The target was a DUF2185 domain-containing protein from Burkholderia.

Target sequence: MATREWPFPDPQNVAVIADKRILQGQDWIAYVSHDRDDGMWQFHANRTEPLNENDASVVSLKNVTDIDSTVFALSNLPVGWHAWRSSRNSEWKTAENKDC

Starting nanobody, numbered sequentially along the chain: EVQLQASGGGFVQPGGSLRLSCAASGSTSSISSVGWFRQAPGKEREFVSAIKAGRRVRSYYADSVKGRFTISRDNSKNTVYLQMNSLRAEDTATYYCAPPKSALDDDDYAYWGQGTQVTVSS

Backbone model:
Amino acid sequence: MATREWPFPDPQNVAVIADKRILQGQDWIAYVSHDRDDGMWQFHANRTEPLNENDASVVSLKNVTDIDSTVFALSNLPVGWHAWRSSRNSEWKTAENKDC
Amino acid sequence: EVQLQASGGGFVQPGGSLRLSCAASGSTSSISSVGWFRQAPGKEREFVSAIKAGRRVRSYYADSVKGRFTISRDNSKNTVYLQMNSLRAEDTATYYCAPPKSALDDDDYAYWGQGTQVTVSS
Repeated sequence: MATREWPFPDPQNVAVIADKRILQGQDWIAYVSHDRDDGMWQFHANRTEPLNENDASVVSLKNVTDIDSTVFALSNLPVGWHAWRSSRNSEWKTAENKDC
Repeated sequence: EVQLQASGGGFVQPGGSLRLSCAASGSTSSISSVGWFRQAPGKEREFVSAIKAGRRVRSYYADSVKGRFTISRDNSKNTVYLQMNSLRAEDTATYYCAPPKSALDDDDYAYWGQGTQVTVSS
């Protein structure tokens, strides 16, 4: 029954960037990027302005998935792509991130 | 394959400063993004700072070092620096630089190298 295996190609403890609001339980994950330049993942809350560096922390990918398992649906999101949704219960929309 | 080498550690009194360097060795590839990590004896490896390439260069810091440490990049030398000011005894650790994608707790995920020792003591 290890049927819910870790679906990301990245190890569970890989360093990722996450919005402090998500980590503090004060918001939900609205935007995810899988960065072209370095392969890092970023998880942003529902903000009206771009995430400021001071509003982010570096944590493990497992920490993020423990907080919000809906990001498992993005485990196959290719490097250089990003994802967004309008609510925590909405399906992810994805596209290649040309601005990377 | 890019191999990152950390250097510039040393012995310093509290309140002092050191500048660490992270350079690619065995490769001419440009360093695009670098993370600094540190490990004190008997403690888990922890994130210190990272610099990411992109449309705008972005820098990230652990709360414990904000305002005291500054990460920077010199593209002409393909080198990333960590300027450490106002050093404290609790900053004593072996410092490693690695790709930002490196695992926080796993020695096997990224090639960490030997690191550079920073010792802050009276």

All structures and all verdicts on binding below came from prediction, not from measurement.

Round 1 introduced K101D and L104T into CDR3, and the variant was a poorer predicted binder than the starting design, which remained the reference. K101 had formed a salt bridge with target D10, which an aspartate could not replace. L104 had lain against target A15, V59 and S60 and paired its backbone with N13, whereas threonine kept only a hydrogen bond to N13. Either loss could have been responsible.

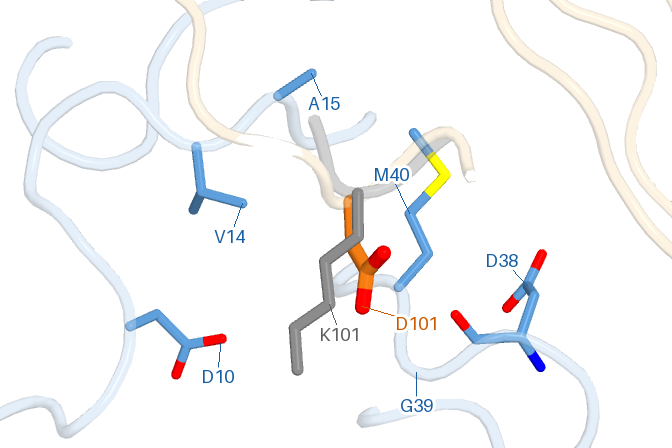
K101D near target D10, V14, G39 and M40, with the old side chain in gray, the new one in orange and target residues in blue. Throughout, dashed lines are the polar contacts of just the one model drawn; the discussion ignores those that don't recur across predictions.

Round 2 tested I31S in CDR1, which gave an equally good predicted binder and was not retained. Neither residue made lasting contact with the target, so the position seemed to depend little on a large hydrophobic side chain.

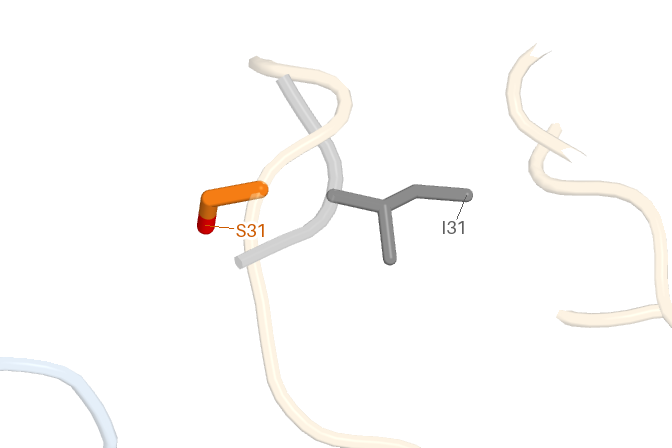
I31S, with no target residue close enough to be drawn.

In round 3, S33H in CDR1 and G54H in CDR2 produced a poorer predicted binder. S33 had hydrogen-bonded to target D38, and G54 had grazed D37. Rings in place of these small residues may have crowded the acidic loop, but the variant could not be placed reliably on the target.

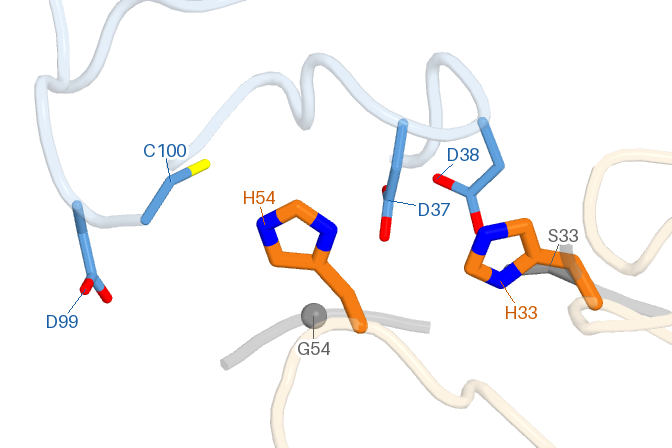
S33H and G54H near target D37, D38, D99 and C100.

Round 4 paired R55H in CDR2 with L104A and also yielded a poorer predicted binder. R55 had only brushed target D99, while L104 had made substantial nonpolar contact. Shortening the leucine was thus a plausible cause, although the mutations were not separated and the modelled arrangement was uncertain.

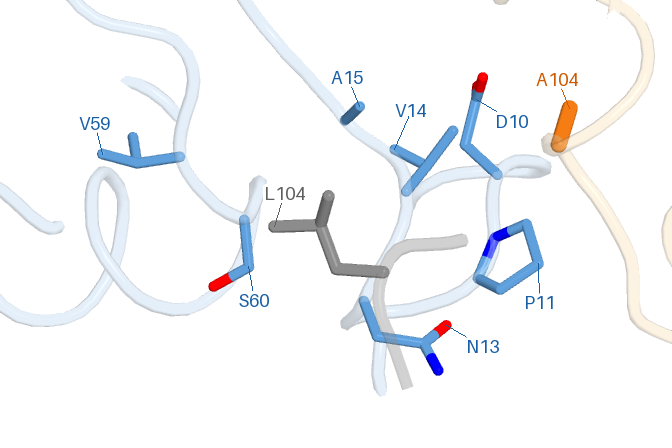
L104A laid onto the earlier design's pose, near target N13, A15, V59 and S60.

With A103D in CDR3, round 5 gave a better predicted binder, which became the reference. The alanine had rested against target N13. The aspartate lay against P11 instead, and binder K101 drew closer against target D10. No salt bridge to the new carboxylate appeared, so the benefit may have come from the way the loop was seated.

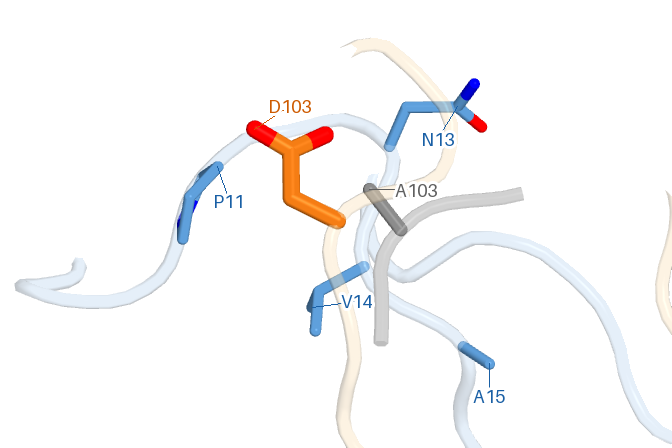
A103D near target P11, N13, V14 and A15.

Round 6 combined I31S with V34M in CDR1. The result was a better predicted binder, and both mutations were carried forward. Neither position engaged the target before or after. Elsewhere, binder Y60 gained contact with target V58 and binder K101 lost contact with M40. The earlier neutrality of I31S pointed tentatively to an indirect effect of the methionine, but the contacts offered no clear explanation.

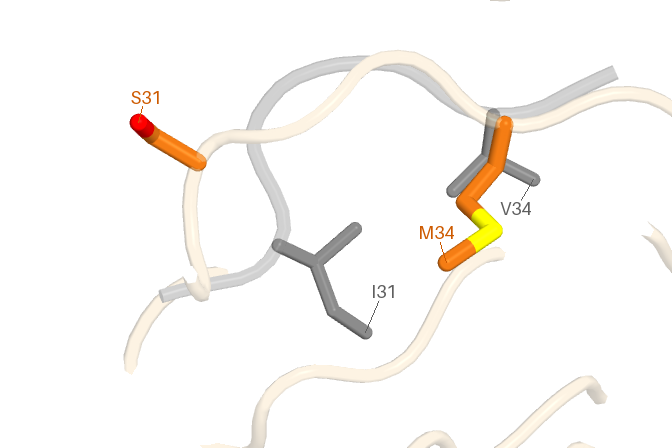
I31S and V34M, with no target residue near enough to be shown.

S33A, in round 7, made the nanobody a poorer predicted binder. Alanine still touched target D38 but lacked the hydroxyl that had hydrogen-bonded to it. Binder K101 also lost its salt bridge to D10 and its contacts with V14 and G39. Small size alone was evidently insufficient at position 33, and the hydrogen bond may have helped to position neighboring CDR3.

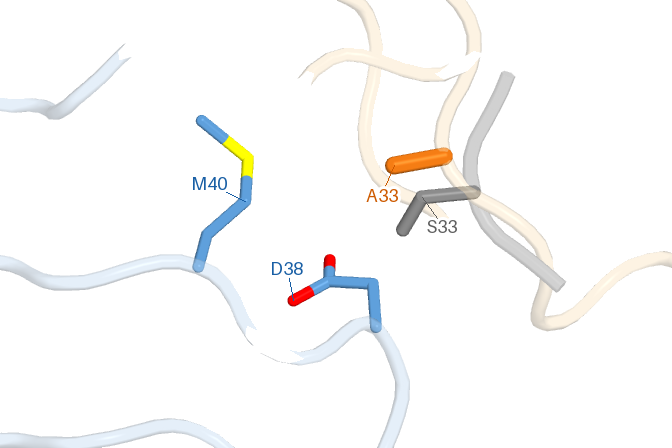
S33A beside target D38 and M40.

Round 8 brought together S33R and the CDR3 mutation D105E, giving a much poorer predicted binder. In the reference, S33 had hydrogen-bonded to target D38 and D105 to target N13. Both replacements were longer, but no dependable model of the complex emerged to show what became of either bond.

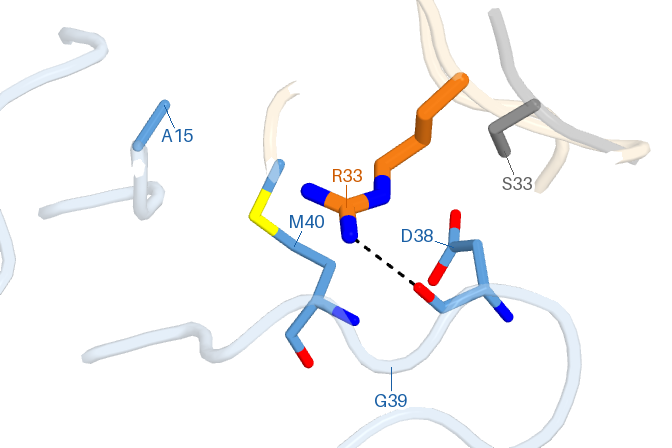
S33R near target A15, D38, G39 and M40.

The round 9 variant, carrying K52F in CDR2 and K101N, was a much poorer predicted binder. K52 had formed salt bridges with target D35 and D38 while lying along I17 and M40. Phenylalanine preserved the nonpolar contacts but offered the carboxylates no countercharge. At position 101, asparagine exchanged the salt bridge with target D10 for a hydrogen bond to the D38 backbone. Two positive charges had left an acidic surface together, and this round could not apportion the cost.

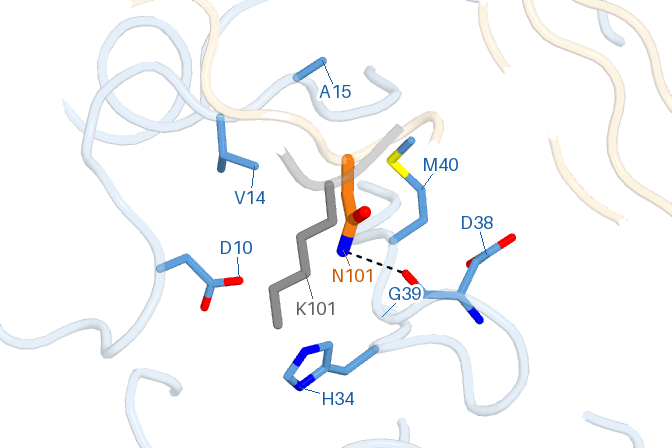
K101N near target D10, V14, D38, G39 and M40.

Round 10 tried D105F, which was neither a better nor a poorer predicted binder, and the reference was unchanged. The ring stayed against target N13 without the aspartate's hydrogen bond, and binder D63 regained a salt bridge with target K20. The hydrogen bond at position 105 appeared dispensable, at least when a large side chain maintained the contact.

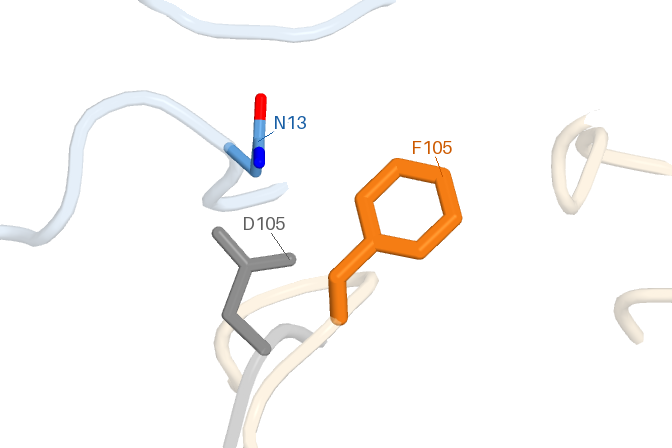
D105F beside target N13.

Round 11 examined S33R alone, and it was a much poorer predicted binder, with no reliable placement on the target. This mutation was therefore sufficient for a loss like that of round 8. Although arginine complemented target D38 in charge, it was probably too large for a site where serine had bonded at close range.

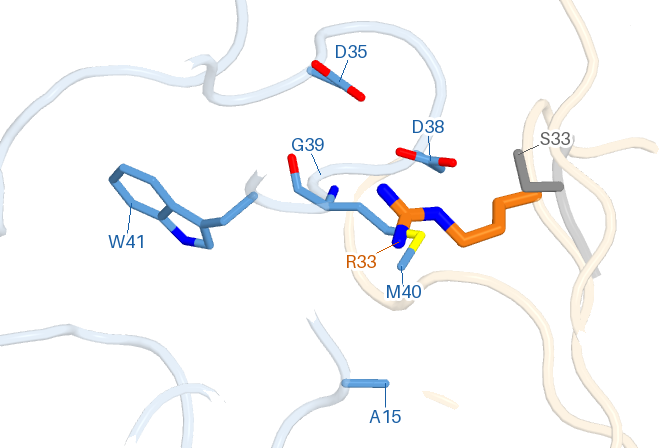
S33R laid onto the earlier design's pose, near target D35, D38, M40 and W41.

In round 12, L104V gave a poorer predicted binder. By this stage the leucine only grazed target N13, as did the valine, so direct contacts explained little. Binder A53 gained a backbone hydrogen bond to target D37, while binder K101 lost contact with V14. Every shorter residue tried at 104 had accompanied a decline, which suggested that leucine supported the shape or seating of CDR3.

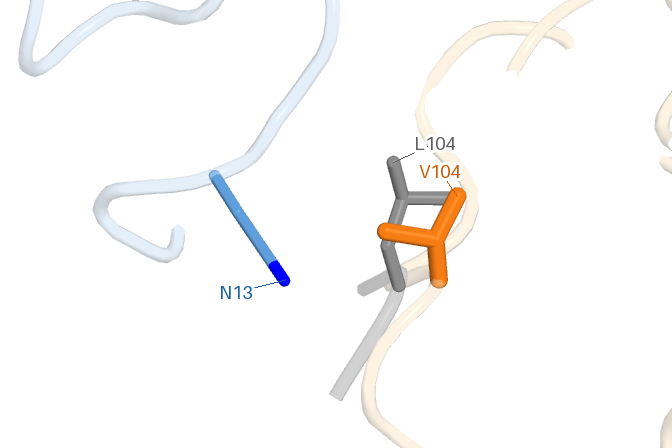
L104V beside target N13.

Round 13 joined R58H in CDR2 to D105T, and a much poorer predicted binder resulted. Histidine kept the arginine's contact with target E53 and even added a hydrogen bond, but it would be largely uncharged beside that glutamate. Threonine lost the hydrogen bond to target N13 and, unlike the earlier phenylalanine, most of the contact too. Either change might have outweighed the new bond.

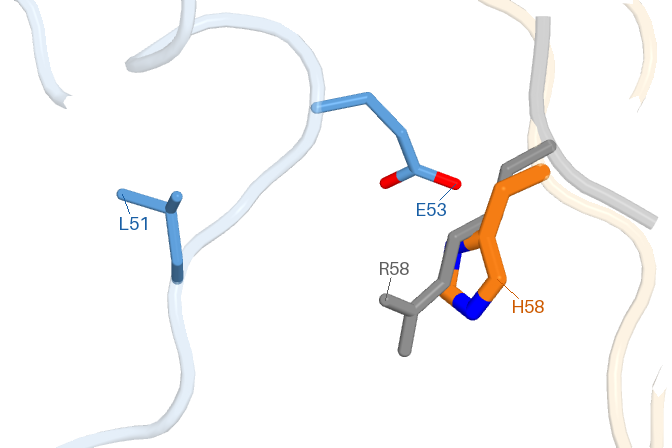
R58H near target L51 and E53.

S33F and R58W, in round 14, made a much poorer predicted binder. Large aromatic groups replaced the serine bonded to target D38 and the arginine lying against target E53. The modelled complex was too uncertain to interpret, and although the result matched those of other bulky residues at 33, the tryptophan's share was unknown.

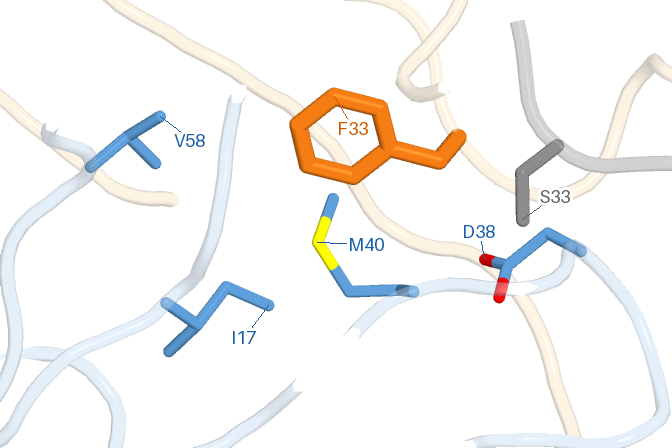
S33F near target I17, D38, M40 and V58.

Round 15 combined R56K in CDR2 with K101N, and this better predicted binder became the reference. The salt bridges from R56 to target E53 and from K101 to target D10 both disappeared, and K56 found no lasting partner. In exchange, N101 hydrogen-bonded to the backbone of target D38, the backbone of binder S59 bonded to E53, and framework F47 met target A15. A closer fit may have compensated for the lost ion pairs, though neither mutation could be credited alone. The tolerance of N101 here also implicated K52F in the decline of round 9.

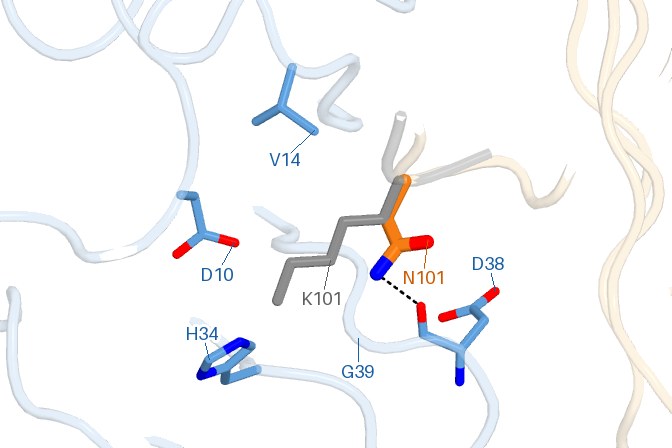
K101N near target D10, V14, H34, D38 and G39.

Round 16 placed S102H and D103K in CDR3 and gave a much poorer predicted binder. Local contacts hardly changed: position 102 still brushed target V14 and position 103 still lay against P11, although binder F47 lost target A15. Added bulk or the charge reversal may have disturbed the loop, but the contacts did not settle the matter.

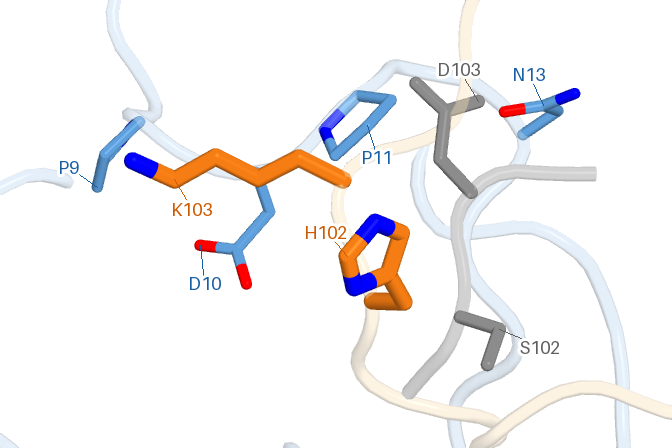
S102H and D103K near target P9, D10, P11 and N13.

In round 17, V57G in CDR2 produced a better predicted binder and was adopted. The valine had only skimmed target E53, and glycine made no persistent contact. Elsewhere, binder A53 settled against target D37 with a backbone hydrogen bond and binder P100 met D38, while K52 lost target I17 and Y60 lost target V58. Glycine's backbone freedom plausibly let CDR2 shift toward the acidic loop.

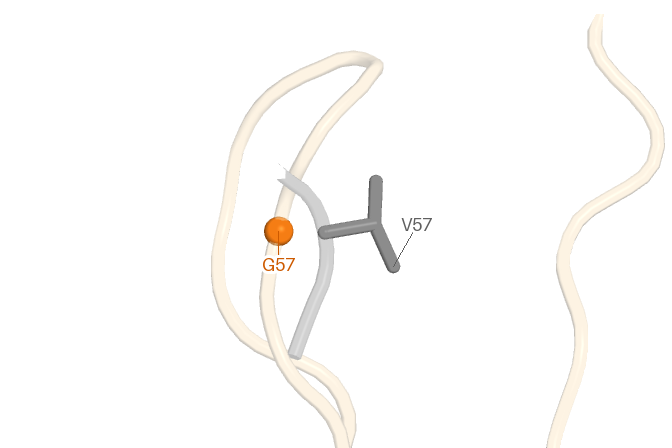
V57G, with no target residue within drawing distance.

Round 18 tested K52R, a much poorer predicted binder despite its conserved charge. Lysine had formed salt bridges with target D35, D37 and D38. Arginine kept D35 and D38 but lost D37 and lay against I17 and M40. Hydrogen bonds from binder S33 and A53 to target D37, and from binder S59 to target E53, vanished as well. The broad guanidinium group apparently could not fit where the compact ammonium group had.

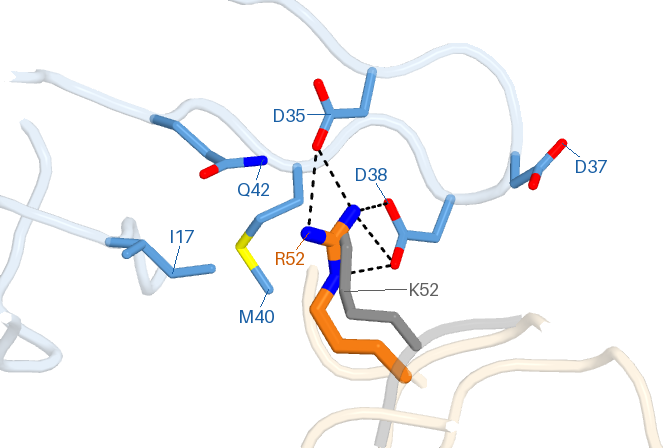
K52R among target I17, D35, D37, D38, M40 and Q42.

The best design overall was that of round 17, carrying I31S, V34M, R56K, V57G, K101N and A103D. It was a much better predicted binder than the starting nanobody, and its interface was modelled with confidence.

Final sequence: EVQLQASGGGFVQPGGSLRLSCAASGSTSSSSSMGWFRQAPGKEREFVSAIKAGRKGRSYYADSVKGRFTISRDNSKNTVYLQMNSLRAEDTATYYCAPPNSDLDDDDYAYWGQGTQVTVSS

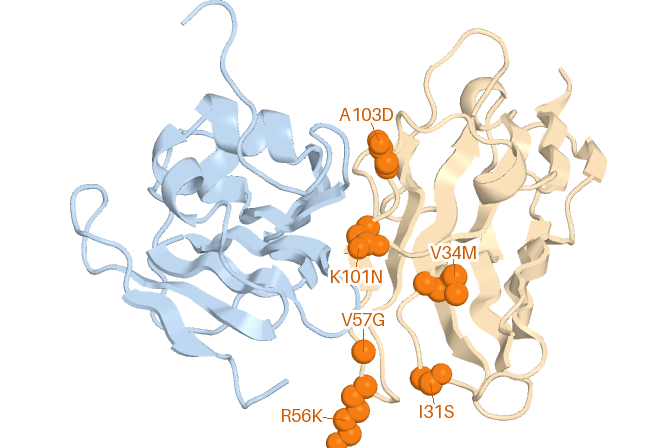
The final complex, with the target in pale blue, the binder in pale orange and side chains that differ from the start as orange spheres.

The predictions favored a binder fitted closely to the target's acidic cluster of D35, D37 and D38. This called for lysine at binder position 52 and a small hydrogen-bond donor, serine, at 33, supported by the A53 backbone, P100 and N101. Glycine at 57 seemed to help indirectly, as possibly did methionine at 34. In CDR3, aspartate at 103 and leucine at 104 were preferred along target P11 and N13, while 105 accepted either aspartate or phenylalanine. Binder R58, S59 and Y60 surrounded target E53, and the aromatic framework residues F47 and Y60 covered nonpolar target A15, V58 and I17, although the framework was never varied.

The predictions argued against bulk or loss of the hydroxyl at 33, arginine at 52 and shorter side chains at 104. On the weaker evidence of paired mutations, they also disfavored phenylalanine at 52, rings at 58, and histidine at 102 together with lysine at 103. Positive charge was not enough in itself on this acidic target, and appeared to help only where the side chain carrying it also fitted.